Substitutions at the interface between a nanobody and a chaperone

A lysine near the end of a helix marked the site on the target, a chaperone, offering both a charged tip and a long nonpolar stem to a 122-residue nanobody.

Target sequence: MSEAVVRAIHGAGGVGALAKALGISYQAVQKWRRSGIPAERVLVVEKVSGISRSELRPDLYPPESPPSRTTRPIAANRRRA

Starting nanobody: QVQLVESGGGLVQAGGSLRLSCAASGFTVSTANIAWFRRAPGKEREFVAAIRSTGGDTFYTDSVKGRFTISRDHAKNTVSLQMNSLRPEDTAVYYCAAKLRSDRSGSGWRYWGQGTRVTVSA

Predicted complex (target, then binder):
Amino acid sequence: MSEAVVRAIHGAGGVGALAKALGISYQAVQKWRRSGIPAERVLVVEKVSGISRSELRPDLYPPESPPSRTTRPIAANRRRA
Amino acid sequence: QVQLVESGGGLVQAGGSLRLSCAASGFTVSTANIAWFRRAPGKEREFVAAIRSTGGDTFYTDSVKGRFTISRDHAKNTVSLQMNSLRPEDTAVYYCAAKLRSDRSGSGWRYWGQGTRVTVSA
């Protein structure tokens, strides 16, 4: 959580730069070091920082993993970790 | 060898336009997320605009929305930034950056160009 936030801040060019890109306060971004990135901000932070959504909030965007015993191409279903 | 080279910078009066280009080699721009950043004198580098790989999803920092347009040219393997209605506060060195699909997660923007200087006079 906090490590991904630090990388996102670095990828965006710093706390002030990330805040400016998102149109929010410096203090709001600093709070994310303790509270994590809010759900509604994850995708825009991904775009600005280059850090993937699954790294920013794995609880909301689990990394995709191969199925353990069954391999099916699923056009309508998502694979689960 | 992955390389990014910016061009198109220069001196322009406020209200004018410039088009920056980012030429990629060693990868295809359609398979990468590409962004423009800028660094003003004495300030930290800041995000300007990004275009995602497939689908062409774009995002802009608030201060450039409606004035700047990021686009890809697959034939030339370039990403461009059209900058209209330029203001003195747009003065900066502009960098393009890339994150390739093959890059390890957690690295953010791994590849960077050398930058191209844009000066907007009042």

All structures and outcomes here were computed rather than measured. Numbering runs sequentially along each chain, not by an antibody scheme.

In the starting model, the nanobody's CDR2 loop met that lysine, target Lys47, while CDR3 lay along target Val48 to Glu55. Each candidate was built on the template, the best design so far, which changed only when a candidate outranked it.

1. Arg52→His in CDR2 was paired with Trp109→Leu in CDR3. The arginine had formed a salt bridge with target Glu46, and the tryptophan had hydrogen-bonded to the backbone of target Val48 and Ser49. The predicted consequence for complex formation was a loss. No reliable pose emerged, and neither substitution could be blamed alone.

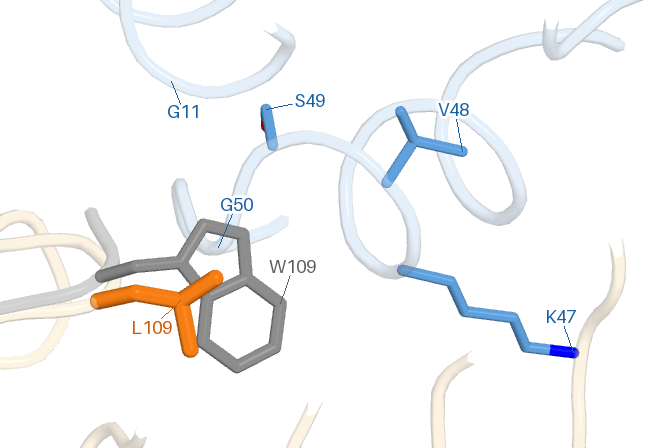
Trp109→Leu laid onto the template's pose near target Val48, Ser49 and Gly50, with the old side chain gray, the new one orange and target residues blue. The close-ups each come from a single predicted structure, whose polar contacts are dashed; some don't hold up in repeat predictions, and the text doesn't count them.

2. Gly106→Arg replaced a CDR3 residue whose backbone hydrogen-bonded to target Glu55. Relative to the template, it made a poorer predicted binder. The model could not place it with confidence. Although arginine can pair with glutamate, the loop may have needed glycine's small size or flexibility.

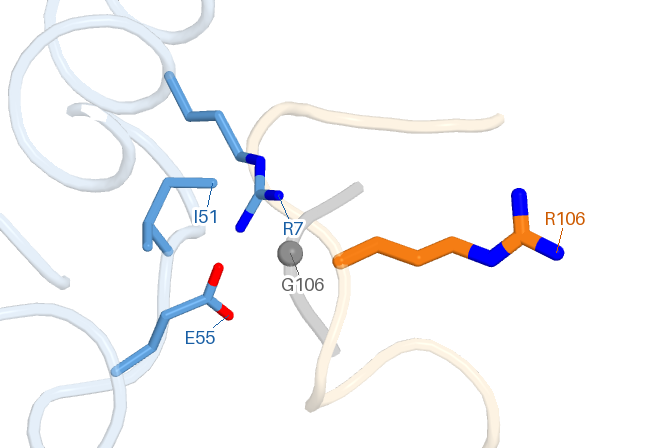
Gly106→Arg laid onto the template's pose near target Arg7, Ile51 and Glu55.

3. Asp57→Trp enlarged a CDR2 residue that had only grazed target Lys47. Per the model, binding moved downward. The pose was uncertain, but a bulky neutral ring plausibly suited the lysine's surroundings less than a small acid did.

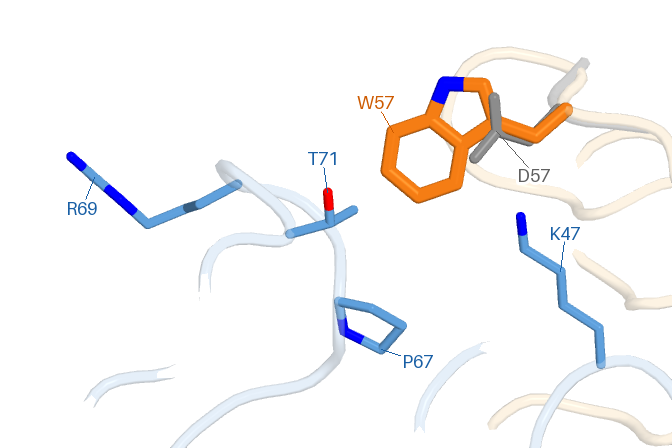
Asp57→Trp with target Lys47, Pro67, Arg69 and Thr71.

4. Trp109→Met, on its own, removed the ring that rested against target Ser49 and Gly50. The computed effect on complex formation was a loss. No dependable pose was found, suggesting that a flexible nonpolar chain could not replace tryptophan's broad, flat surface.

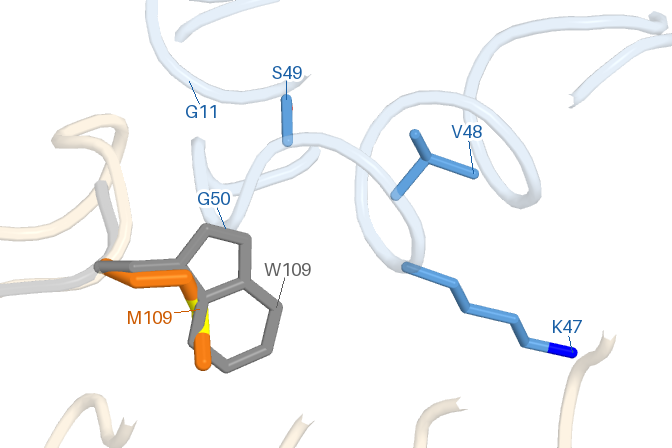
Trp109→Met laid onto the template's pose near target Val48, Ser49 and Gly50.

5. Gly106→Trp put a large aromatic residue where the binder's backbone met target Glu55. The candidate was predicted to bind less well than the template. Its contacts were unresolved, but the parallel with arginine pointed to size or backbone shape more than charge.

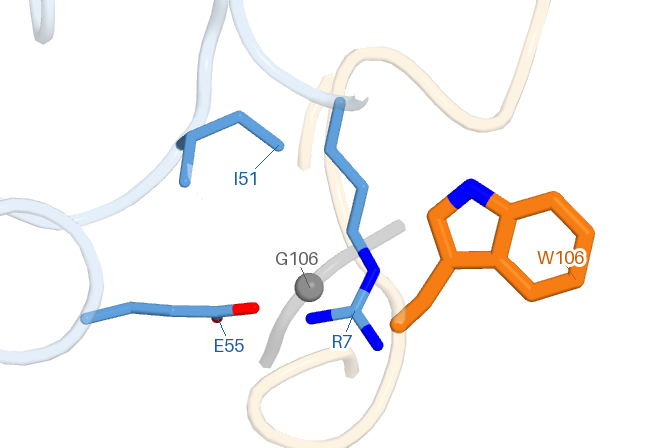
Gly106→Trp laid onto the template's pose near target Arg7, Ile51 and Glu55.

6. Gly108→Tyr and Trp109→Asp altered CDR3 neighbours. The glycine had brushed target Ser49, Gly50 and Ile51, beside the tryptophan's hydrogen bonds. Modelled binding fell, and no clear pose remained. Crowding by tyrosine, loss of the tryptophan ring, or both could have been responsible.

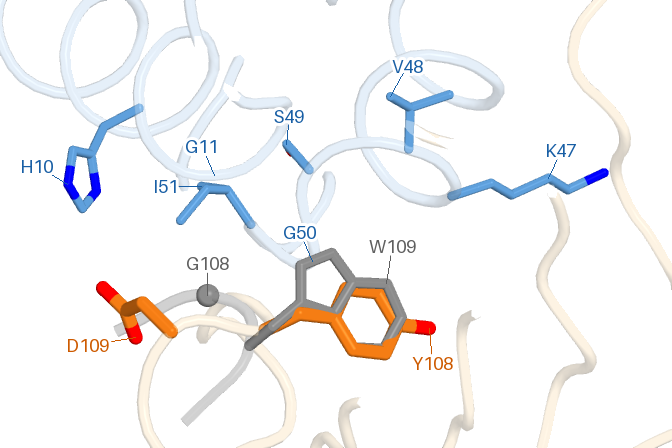
Gly108→Tyr and Trp109→Asp laid onto the template's pose near target Lys47 to Ile51.

7. Arg52→Thr came with Trp109→Leu, replacing residues that lay against target Lys47 and Gly50, respectively. The predicted result for complex formation was a loss, with no trustworthy pose. Every candidate lacking the tryptophan had fared worse, which made its removal the likelier cause.

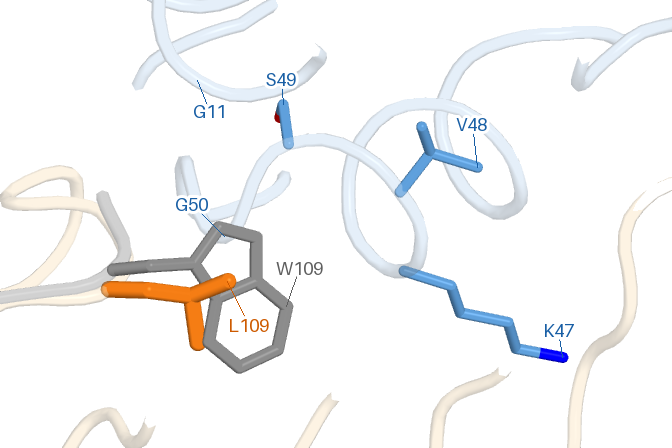
Trp109→Leu laid onto the template's pose near target Val48, Ser49 and Gly50.

8. Asp57→Gln and Phe59→Val both changed CDR2. The aspartate had skimmed target Lys47, while the phenylalanine covered target Val44, Lys47 and Val48. Relative to the template, the pair gave a poorer predicted binder. Its placement was uncertain. Valine may have been too short for that patch, though the lost charge could also have mattered.

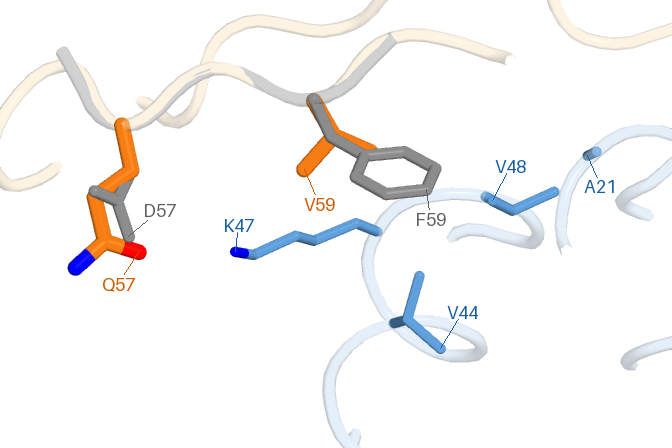
Asp57→Gln and Phe59→Val laid onto the template's pose near target Val44, Lys47 and Val48.

9. Gly106→Tyr introduced a polar aromatic side chain at the backbone contact with target Glu55. Per the model, binding declined. Like arginine and tryptophan, tyrosine left the pose unresolved, consistent with a position that tolerated bulk poorly.

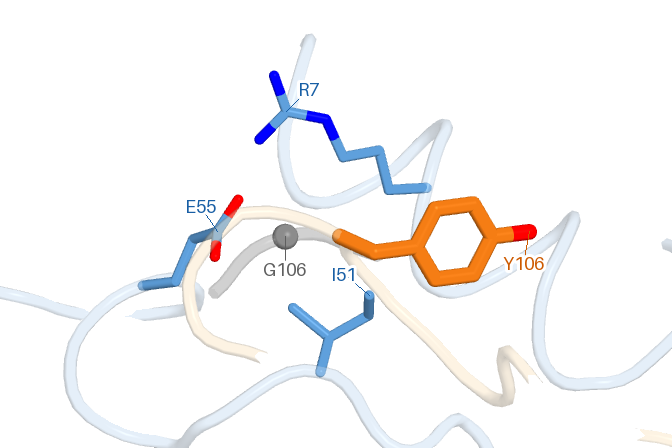
Gly106→Tyr laid onto the template's pose near target Arg7, Ile51 and Glu55.

10. Phe59→Gly removed the side chain covering target Val44, Lys47 and Val48. The computed consequence was a loss in complex formation. No convincing pose appeared, probably because the valines and the lysine's stem had lost their nonpolar partner.

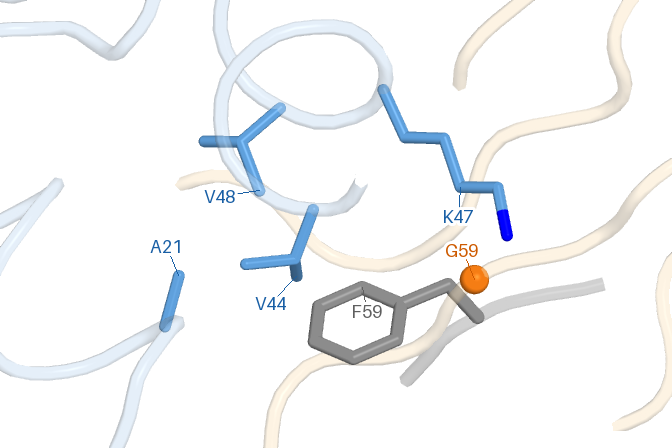
Phe59→Gly with target Ala21, Val44, Lys47 and Val48.

11. Ser105→Pro changed a CDR3 residue in faint contact with target Glu55. It made a far better predicted binder and became the template. The proline's backbone hydrogen-bonded to target Ser52. Binder Lys99 also bonded to that serine, and Trp109 settled against target Val48, while Gly106 lost its bond to target Glu55. Proline restricts backbone rotation and may have held the loop in a shape that fitted this stretch.

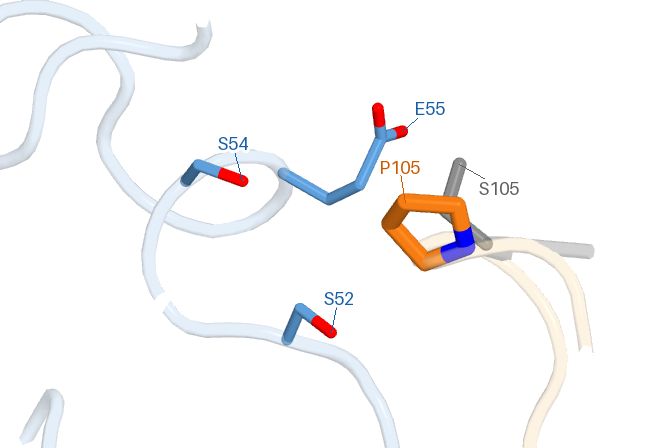
Ser105→Pro with target Ser52, Ser54 and Glu55.

12. Gly56→Asp and Phe59→Tyr changed a CDR2 residue with no lasting target contact and the ring over target Val44, Lys47 and Val48. Modelled binding moved upward, and both were carried forward. The tyrosine kept the packing and added a hydrogen bond to the backbone of target Ala21, while Asp56 found no stable partner. Binder Asp57 gained a salt bridge with target Lys47, and Arg52 packed against target Glu46. The new hydroxyl was a plausible cause, though it was not tested alone.

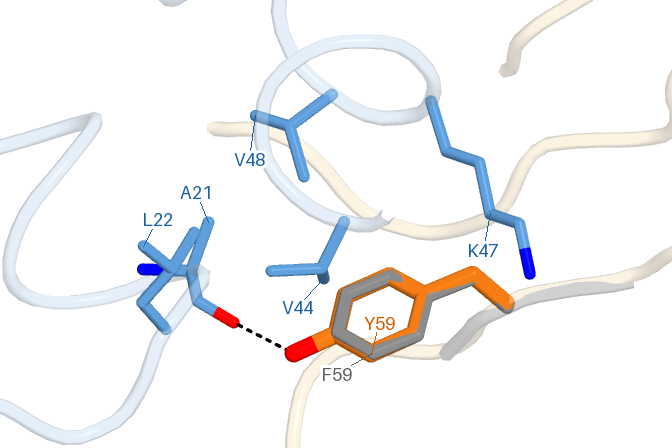
Phe59→Tyr with target Ala21, Val44, Lys47 and Val48.

13. Asp57→Trp now replaced a residue salt-bridged to target Lys47. The predicted consequence for complex formation was a large loss. Tryptophan lay against the lysine but could not complement its charge, the likely cost. Binder Arg52 and Lys99 also lost their packing with target Glu46 and Gly50, respectively.

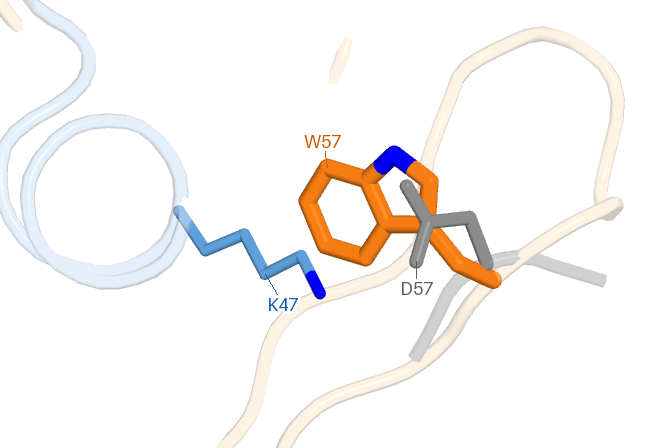
Asp57→Trp with target Lys47.

14. Arg52→Lys accompanied Lys99→Phe. The arginine had contacted target Glu46 and Lys47, and the CDR3 lysine had hydrogen-bonded to target Gly50 and Ser52. Relative to the template, this was a far poorer predicted binder, without a reliable pose. Phenylalanine's side chain cannot donate such bonds, a possible explanation that the paired substitutions left unproven.

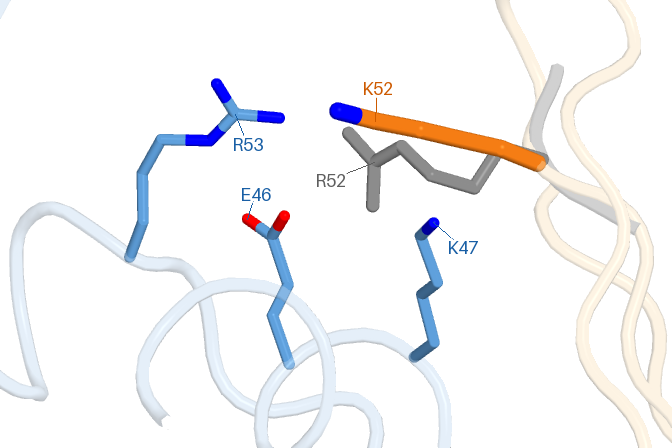
Arg52→Lys laid onto the template's pose near target Glu46, Lys47 and Arg53.

15. Pro105→Ser and Ser107→Gly replaced the proline bonded to target Ser52 and a serine lightly touching target Gly50 and Ile51. Per the model, binding dropped. Binder Ser105 held no steady contact, Gly107 kept the light touch, and Arg52 and Lys99 lost some packing. Both substitutions could have loosened the loop.

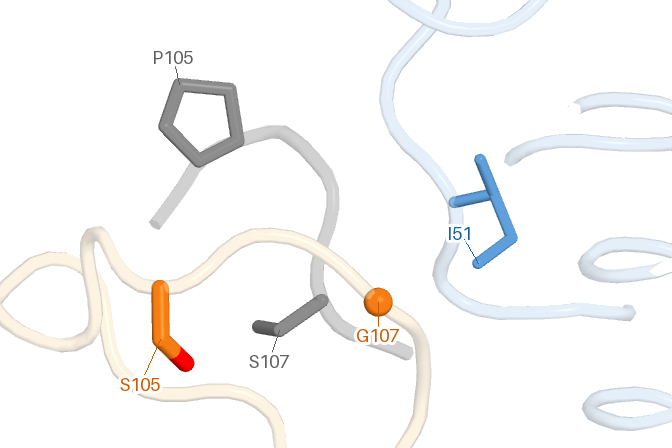
Pro105→Ser and Ser107→Gly near target Ile51, with the template laid onto the candidate's pose.

16. Gly108→Leu added a branched side chain where CDR3 skirted target Ser49, Gly50 and Ile51. The computed effect on complex formation was a large loss. The model settled on no clear pose, perhaps because the loop passed too close to the target to accommodate leucine.

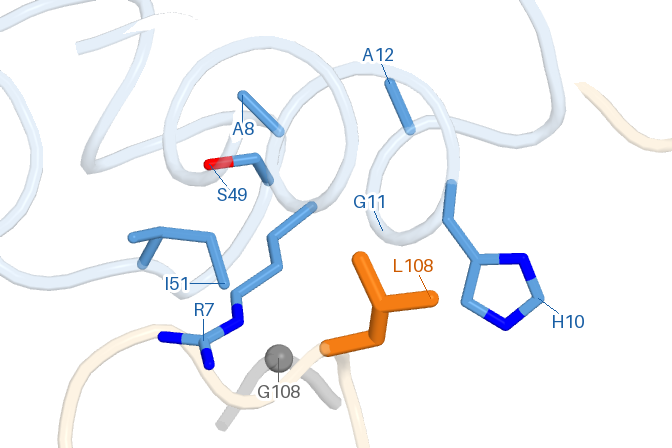
Gly108→Leu laid onto the template's pose near target Gly11, Ser49 and Ile51.

17. Tyr59→His came with Ser107→Ala. The tyrosine had linked target Ala21 to the valine patch, and the serine had grazed target Gly50 and Ile51. The candidate was a poorer predicted binder than the template. Histidine kept the hydrogen bond but lost target Val48, alanine's contacts matched serine's, and binder Arg52 no longer packed against target Glu46. Reduced coverage by the smaller ring may have contributed.

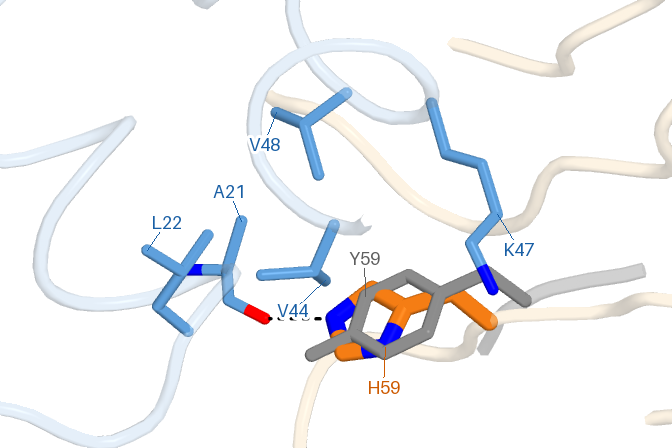
Tyr59→His with target Ala21, Val44, Lys47 and Val48.

18. Tyr59→Phe and Pro105→Asp changed the residues hydrogen-bonded to target Ala21 and Ser52, respectively. Modelled binding moved sharply downward. Phenylalanine retained the packing without the hydrogen bond, and aspartate merely brushed target Glu55. Losing polar contacts in both loops probably explained the fall, though their shares could not be separated.

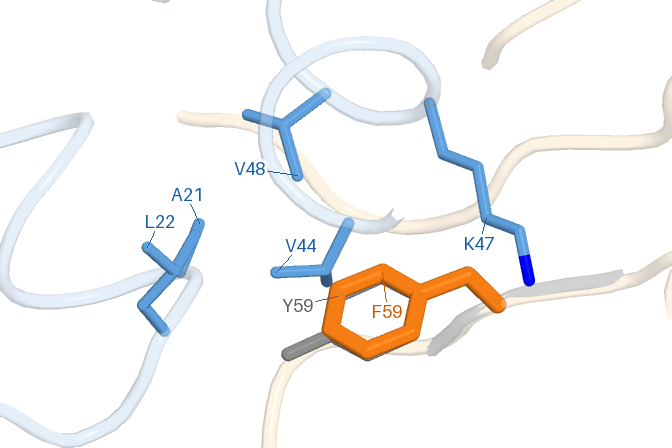
Tyr59→Phe with target Ala21, Val44, Lys47 and Val48.

19. Arg52→Asn replaced a residue that was salt-bridged to target Glu46, lay against target Lys47 and sat near the like charge of target Arg53. The predicted consequence for complex formation was a gain, and the substitution was kept. Asparagine made no steady contact, but binder Asp57 now packed against target Lys47, while Lys99 lost its packing with target Gly50. Relief of charge repulsion or crowding may have outweighed the lost salt bridge.

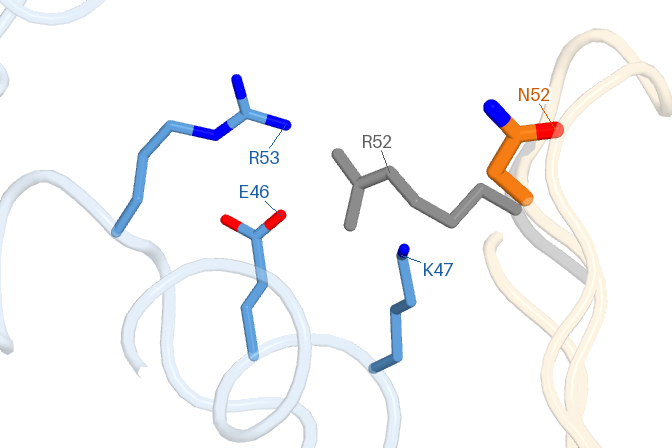
Arg52→Asn with target Glu46, Lys47 and Arg53.

Candidate 19 was the best overall, carrying Arg52→Asn, Gly56→Asp, Phe59→Tyr and Ser105→Pro. It was predicted to bind far better than the start, with a confidently modelled interface.

Final nanobody: QVQLVESGGGLVQAGGSLRLSCAASGFTVSTANIAWFRRAPGKEREFVAAINSTGDDTYYTDSVKGRFTISRDHAKNTVSLQMNSLRPEDTAVYYCAAKLRSDRPGSGWRYWGQGTRVTVSA

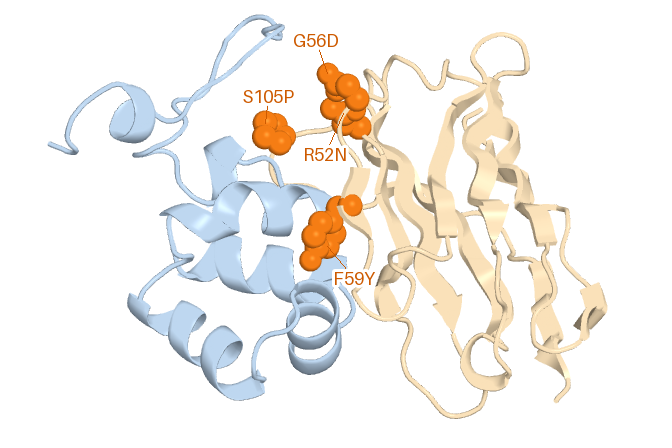
The final complex, with the target pale blue, the binder pale orange and side chains that differ from the start as orange spheres.

For this target, the predictions favored a tyrosine at binder position 59, covering target Val44, Lys47 and Val48 while hydrogen-bonding to the backbone of target Ala21, and an aspartate at 57 to pair with target Lys47. At binder position 52, neutral asparagine was preferred to arginine. In CDR3, they favored Pro105 against target Ser52, Trp109 along target Val48 to Gly50 and, less certainly, Lys99 bonded to the backbone of target Gly50. The framework supplied further contacts that were never varied: Phe37 with target Ala12, Glu46 with target Lys20, and Phe47 with target Ala21 and Val48. Within the binder, the predictions argued against bulky residues at 57, 106 and 108, smaller ones at 59, and replacing Pro105 or Trp109.